Nanobody design against a bacterial acyltransferase

The target is bacterial glycosyl-4,4'-diaponeurosporenoate acyltransferase: MFSPESLVKWYFTPKPFEKDGKVYEQLGIKHLEKLVVMIGTHFNSTHYFLKDFSISSLTHYEMNTRFFESTHLKGFGALVVAAVIVSPLTREGAAIAIAGAGMNLALVALQRYNRSRIYSIYDRKGLDH

The starting binder is a nanobody, numbered sequentially along its chain: QVKLQESGGGLVQPGGSLRLSCASSVPVDEIFAMGWYRQAPGKQRELVAGIQSNGAITYADSVKGRFTISRDDAKNTVFLQMNSLTTEDTAVYYCNALDSNPNGDPEYWGQGTQVTVSS

Predicted structure:
Amino acid sequence: MFSPESLVKWYFTPKPFEKDGKVYEQLGIKHLEKLVVMIGTHFNSTHYFLKDFSISSLTHYEMNTRFFESTHLKGFGALVVAAVIVSPLTREGAAIAIAGAGMNLALVALQRYNRSRIYSIYDRKGLDH
Amino acid sequence: QVKLQESGGGLVQPGGSLRLSCASSVPVDEIFAMGWYRQAPGKQRELVAGIQSNGAITYADSVKGRFTISRDDAKNTVFLQMNSLTTEDTAVYYCNALDSNPNGDPEYWGQGTQVTVSS
Repeated sequence: MFSPESLVKWYFTPKPFEKDGKVYEQLGIKHLEKLVVMIGTHFNSTHYFLKDFSISSLTHYEMNTRFFESTHLKGFGALVVAAVIVSPLTREGAAIAIAGAGMNLALVALQRYNRSRIYSIYDRKGLDH
Repeated sequence: QVKLQESGGGLVQPGGSLRLSCASSVPVDEIFAMGWYRQAPGKQRELVAGIQSNGAITYADSVKGRFTISRDDAKNTVFLQMNSLTTEDTAVYYCNALDSNPNGDPEYWGQGTQVTVSS
């Protein structure tokens, strides 16, 4: 049965090709993550920090990945639209919008990478997610 | 299968320092998170410090500013530098790892190393 809740669960649930995050590691996602954490630490951000190694902390972390993924997906869409609108006006403006869209898409991939690793831990602990 | 080997515990006077080591049988930068828990007699086990594969570091409030966790990927080892020790730091310290890889257990514990701070 199709429903808003089942569609949201389907979207955020890692797909088979994403299992354990290996596909993203092959694309170099670990380098992006280290950079993002380094920048966040410089600004005292705790976006990618576990409080401890408990299931409760993993669940909080996993929920944060959904919020950040949604935010960056919106940024990706907005910048694609901006690139289309400005492309007949300025090549440099369109290029900047495309680069920004690419960065947002990479950050979406980062959230899915982290969620795939957390789901692997859940599955092996026998936890519902 | 991940194996964790702790070392560096012992007896030290208040104000002293110790450095704990946790050697891993697999690359430590591939393990989702590693860290140190401690358990004093009659108390629950608590996280002291943790380091994630992404480099993020977490400390318990009681050890901030005194303890430093670090990771040496070449040695496959996580370190805990413990400075300005007090009797409240007396506990068995356990290395712990959360592993997201599909083969093996998702969580590993070391055998523990005793840290005793007394005059």

All structures here, and all gains, losses and ties, are computed rather than measured.

Does binding get better or worse if we change the binder's isoleucine 31 to aspartate, methionine 34 to tryptophan and aspartate 105 to alanine? Far worse, the prediction says. In the starting design, our incumbent, these residues only graze the target's Arg117, Phe53 and Arg124, respectively. The mutant cannot be placed reliably on the target, and such faint contacts do not explain why.

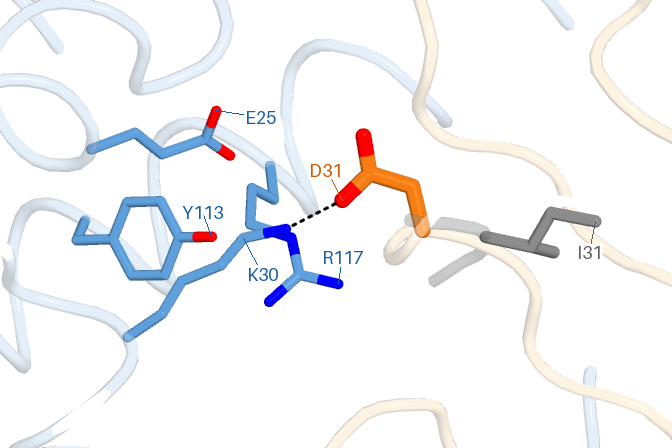
Isoleucine 31 to aspartate near target Lys30, Tyr113 and Arg117, with the old side chain gray, the new one orange and target residues blue. These views use one predicted model apiece and draw its polar contacts as dashes; a bond that most other predictions lack is treated as absent in the text.

Suppose we change asparagine 96 to histidine, aspartate 99 to tyrosine and proline 106 to leucine, all in CDR3. Is binding predicted to drop? Yes, steeply, and no convincing complex emerges. The binder's Pro106 lies against target Ile121, Arg124 and Lys125, while its Asp99 backbone hydrogen-bonds to that arginine. Together, the edits may distort the loop that meets this helix.

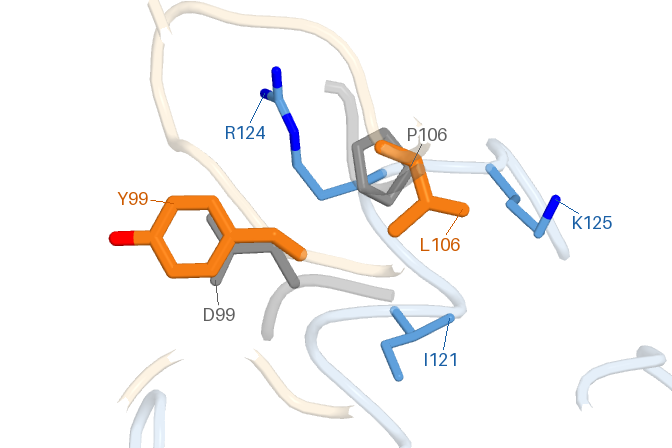
Proline 106 to leucine and aspartate 99 to tyrosine, with target Ile121, Arg124 and Lys125.

Does isoleucine 31 to valine gain or lose affinity against the incumbent? Neither; predicted affinity holds, and the incumbent stays. Both side chains just brush target Arg117 from CDR1, so a slightly smaller hydrophobic residue seems to serve equally well.

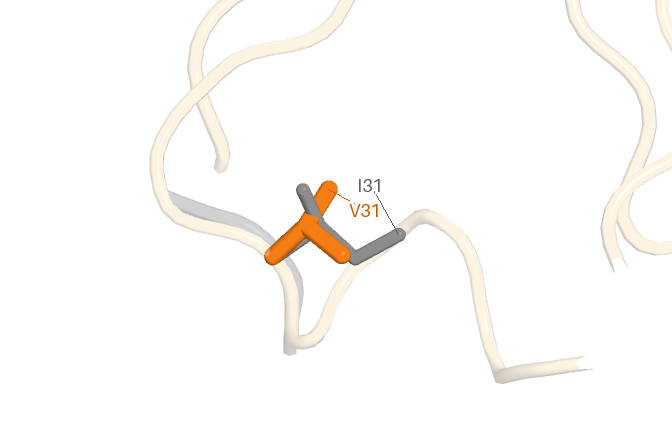
Isoleucine 31 to valine, with no target residue near enough to draw.

What should we expect from asparagine 96 to aspartate? Improved binding is predicted, and this mutant becomes the incumbent. This CDR3 position goes from skimming target Phe53 to resting against it. The binder's Asp105 also gains a backbone hydrogen bond to target Arg124, and its Arg71 is no longer close to the like charge of target Lys34. A carboxylate is no natural partner for a phenyl ring, so the benefit may come from how the whole binder settles.

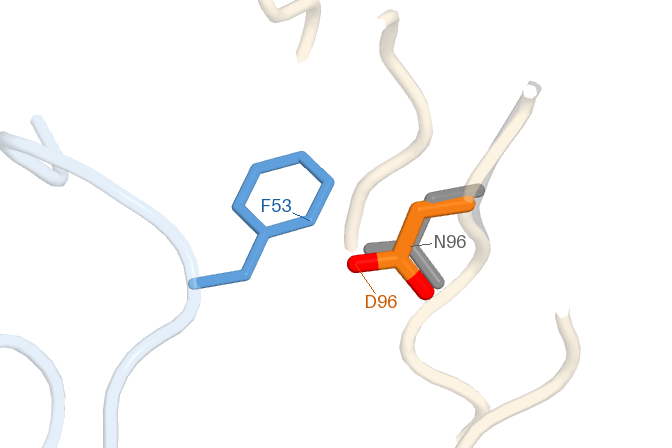
Asparagine 96 to aspartate, with target Phe53.

Does isoleucine 57 to leucine strengthen binding? No, computed binding stays about the same, and we keep isoleucine. Either isomer makes only glancing contact with target Phe49 from CDR2, so the target probably meets much the same surface.

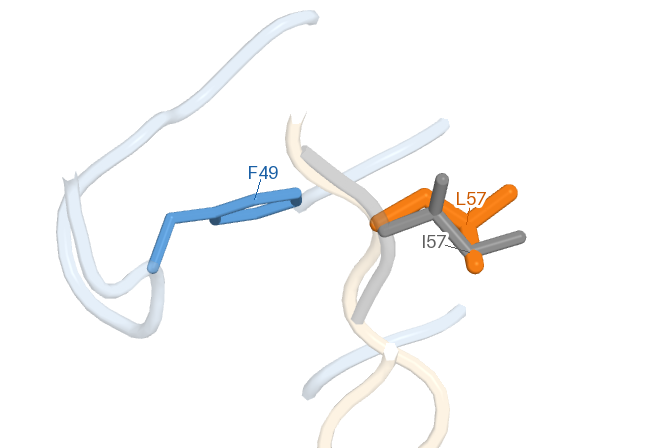
Isoleucine 57 to leucine, with target Phe49.

Can you tell whether binding gets worse or better with alanine 33 to isoleucine, glycine 55 to lysine and leucine 98 to phenylalanine? Much worse, by prediction, with no dependable bound structure. The binder's Ala33 and Leu98 both press on target Phe53, and the leucine also reaches target Leu58, so larger residues may crowd this patch. The lysine, replacing a glycine that grazes target Val37, could also contribute.

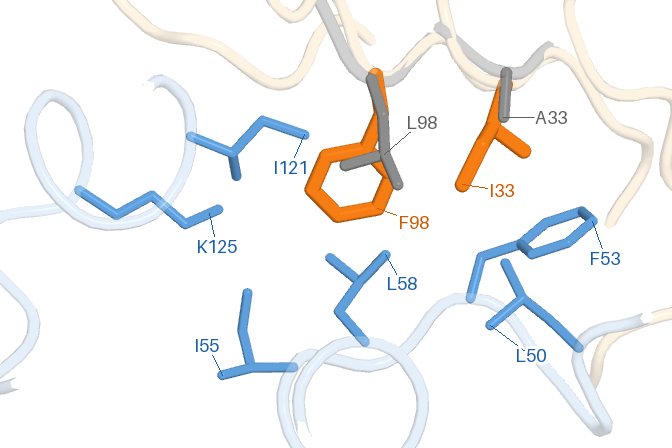
Leucine 98 to phenylalanine and alanine 33 to isoleucine, with target Leu50, Phe53 and Leu58.

Assume we change methionine 34 to valine, glutamine 52 to valine and proline 102 to glutamate. Is binding predicted to drop? Yes, sharply, leaving the binder's placement uncertain. Its Gln52 hydrogen-bonds to the backbone of target Tyr48 and Leu50, which a valine side chain cannot do. Its Pro102 rests on target Asp20, which might repel glutamate. We cannot separate these effects from the edit at 34.

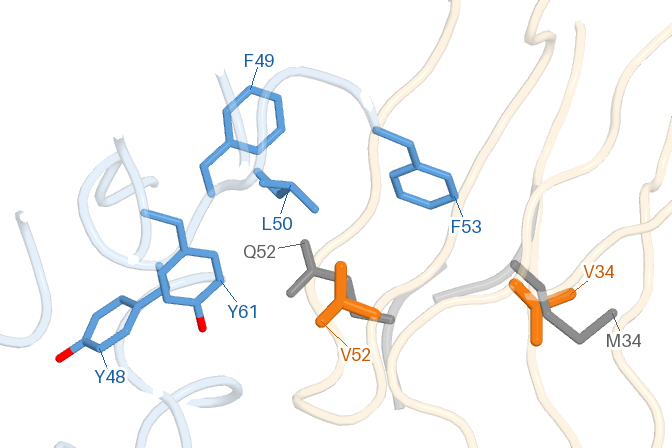
Glutamine 52 to valine and methionine 34 to valine, with target Tyr48, Phe49, Leu50 and Phe53.

Would asparagine 54 to lysine gain or lose affinity? It loses predicted affinity and is set aside. In CDR2, the asparagine hydrogen-bonds to target Glu33 and lies against target Val37. Lysine keeps the packing, forms a salt bridge with that glutamate and bonds to the target's Tyr61 and Tyr48 backbone. However, the binder's Gln52 loses its own bond to that backbone. Attractive new contacts may not repay disturbing a neighbor.

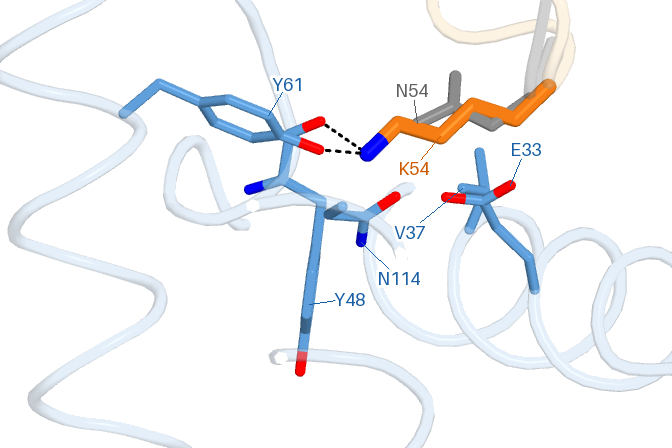
Asparagine 54 to lysine, with target Glu33, Val37, Tyr48 and Tyr61.

What is the expected outcome of glycine 35 to lysine, asparagine 54 to glutamate and leucine 98 to glutamate? Greatly diminished binding is expected, and no credible complex appears. The edits at 35 and 98 bring charges near the hydrophobic ring of target Phe53, while the one at 54 offers target Glu33 a like charge in place of a hydrogen bond. Any of these could be costly.

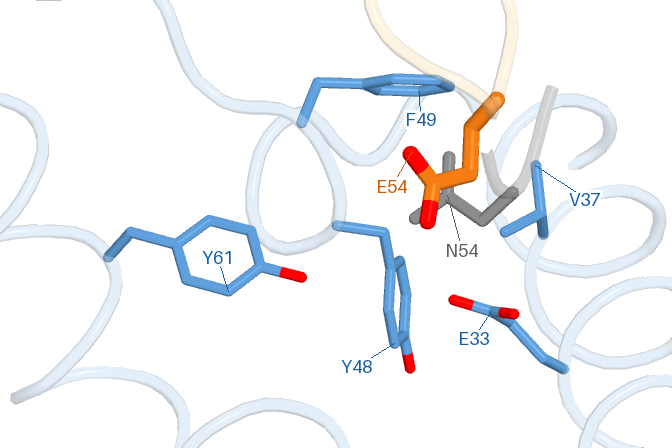
Asparagine 54 to glutamate, with target Glu33, Val37 and Tyr48.

Does isoleucine 31 to asparagine strengthen binding? No, predicted binding is far weaker, with no trustworthy fit to the target. The isoleucine's slight touch on target Arg117 cannot explain that. Since valine is tolerated, we can infer that a hydrophobic side chain here supports CDR1 itself, which also fits the earlier mutant carrying aspartate.

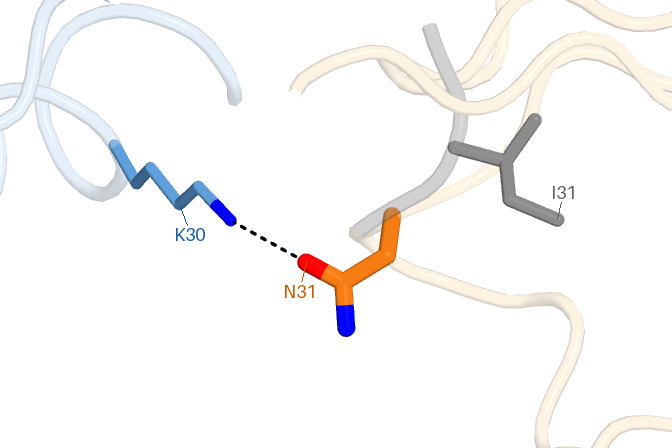
Isoleucine 31 to asparagine, with target Lys30.

Is binding worse or better with alanine 56 to valine? Neither, as modelled, so alanine stays. Valine keeps this CDR2 position's contact with target Phe49 and extends to target Val37 and Thr46. There appears to be room for it, but the extra contact brings no clear reward.

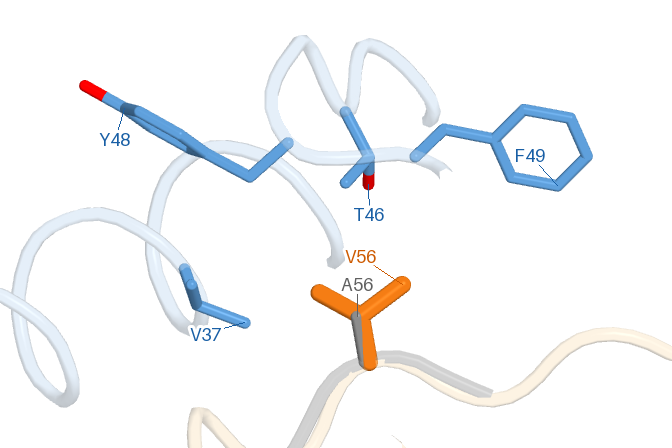
Alanine 56 to valine, with target Val37, Thr46 and Phe49.

If we change proline 102 to aspartate, is binding predicted to drop? No, it is predicted to stay level, and the incumbent remains. This CDR3 residue leaves target Asp20 and only skims target Lys125. The binder's Asp29 gains a salt bridge to target Lys30, while its Ser100 loses a hydrogen bond to target Arg117. These and other shifts may cancel.

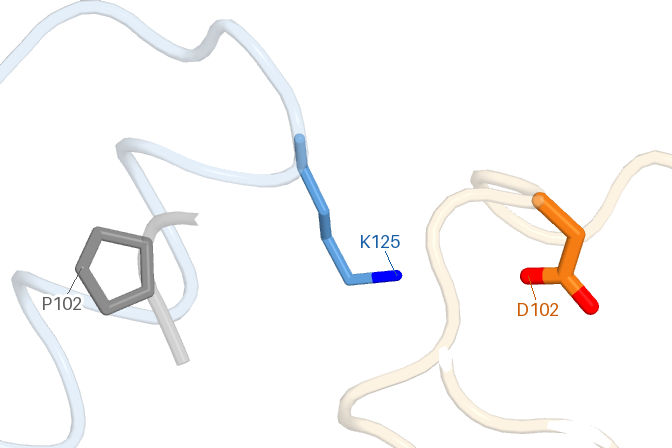
Proline 102 to aspartate near target Lys125, with the old binder overlaid on the new pose.

Does serine 53 to aspartate gain or lose affinity? It gains predicted affinity, and joins Asp96 in a new incumbent. The serine, in CDR2, hydrogen-bonds to target Arg117, whereas aspartate forms salt bridges with both that arginine and target Lys30. The binder's Asn54 also picks up a bond to the backbone of target Tyr48. Pairing with these positive charges apparently outweighs having the target's negative Glu33 nearby.

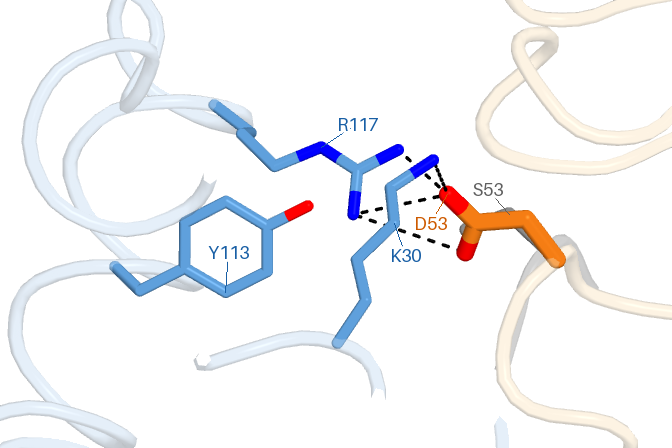
Serine 53 to aspartate, with target Lys30, Tyr113 and Arg117.

What do you expect from phenylalanine 32 to leucine, glycine 55 to aspartate and aspartate 105 to glutamate? Computed binding improves, and all three edits are carried forward. In CDR1, leucine keeps the contact with target Arg117 but gives up target Leu50 and Ile121. Binder position 55 goes from grazing target Val37 to lying against target Lys34, and position 105 keeps its backbone bond to target Arg124. The binder's Asp53 also no longer sits close to target Glu33. Better charge matching is a plausible reason, though no single edit can take the credit.

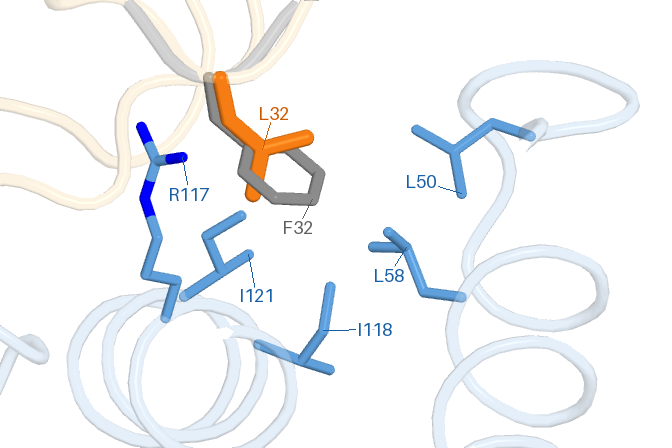
Phenylalanine 32 to leucine, with target Leu50, Arg117 and Ile121.

Does isoleucine 31 to leucine tighten binding? No, predicted binding hardly moves, and isoleucine stays. Leucine touches target Arg117 just as lightly, again suggesting that hydrophobic character matters more here than exact shape.

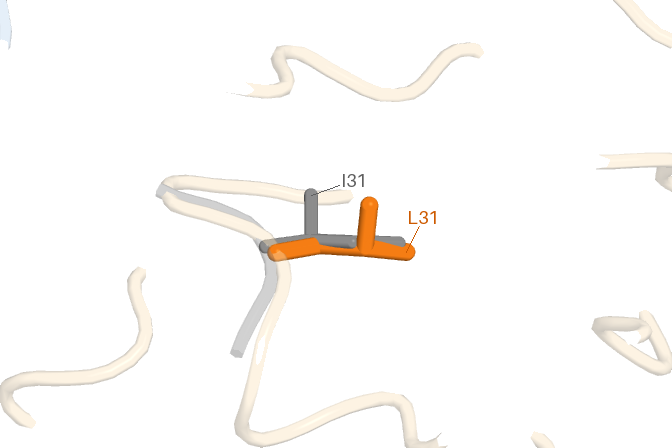
Isoleucine 31 to leucine, with no target residue within drawing range.

Will binding be better or worse with alanine 33 to isoleucine, methionine 34 to valine and leucine 98 to tyrosine? Far worse, according to the prediction, which finds no reliable bound arrangement. The binder's Ala33 and Leu98 sit against target Phe53, which its Met34 scarcely reaches. Crowding around that ring is again plausible, though none of these edits is tested alone.

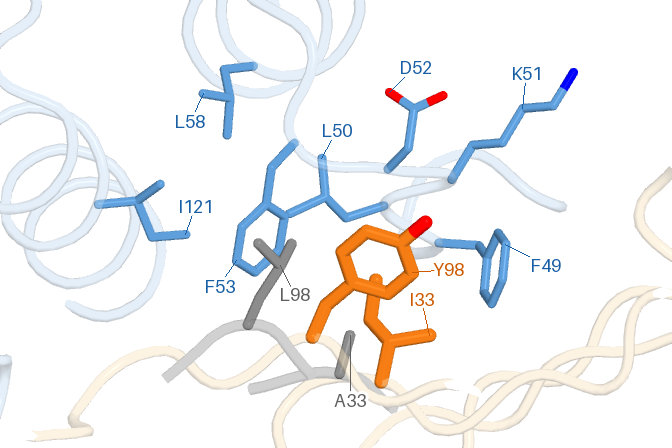
Leucine 98 to tyrosine and alanine 33 to isoleucine, with target Leu50, Phe53 and Leu58.

Suppose we change threonine 58 to valine. Is binding predicted to fall? No, it is predicted to hold steady, and we keep threonine. Replacing the hydroxyl with a methyl costs this CDR2 residue its hydrogen bond to the backbone of target Leu50, but adds contact with target Phe49. The trade looks about even.

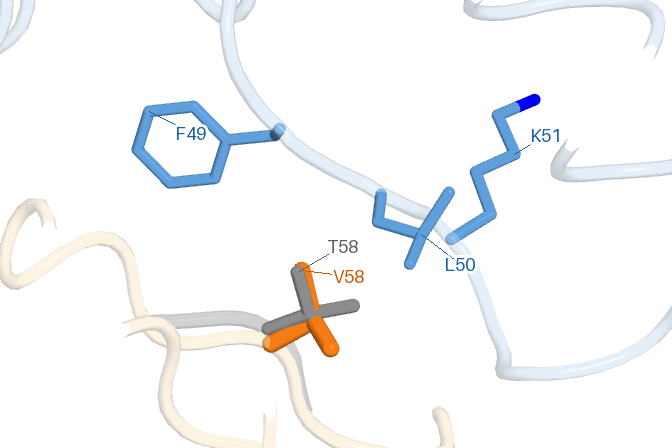
Threonine 58 to valine, with target Phe49, Leu50 and Lys51.

The best design overall carries Leu32, Asp53, Asp55, Asp96 and Glu105, and is predicted to bind far better than the start, through a confidently modelled interface: QVKLQESGGGLVQPGGSLRLSCASSVPVDEILAMGWYRQAPGKQRELVAGIQDNDAITYADSVKGRFTISRDDAKNTVFLQMNSLTTEDTAVYYCDALDSNPNGEPEYWGQGTQVTVSS

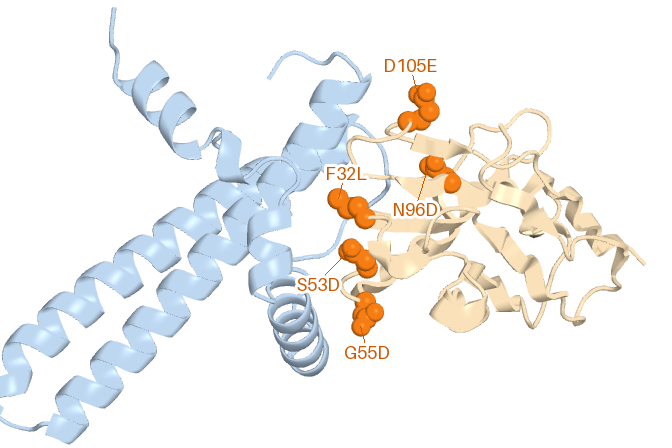
The final complex, with the target pale blue, the binder pale orange and side chains that differ from the start as orange spheres.

So what does this target want? The predictions favor aspartate at binder position 53, pairing with target Lys30 and Arg117, and aspartate at 96, for less obvious reasons. The binder's Leu32, Asp55 and Glu105 are favored as a group. Around target Phe53, the favored design keeps its small Ala33, aliphatic Leu98 and framework Tyr37. Its Gln52 and Asn54 offer neutral amides to the backbone of the target loop from Tyr48 to Leu50. Its CDR3 holds target Arg124 through backbone bonds, lays Pro106 against the same helix and pairs Glu107 with target Lys125.

The predictions also favor isoleucine, valine or leucine at binder position 31, although it hardly meets the target. They argue against asparagine there and lysine at 54 and, on the weaker evidence of combined edits, against added bulk at 33 and 98, charge at 35 and 98, or replacing the binder's Gln52 or Pro106.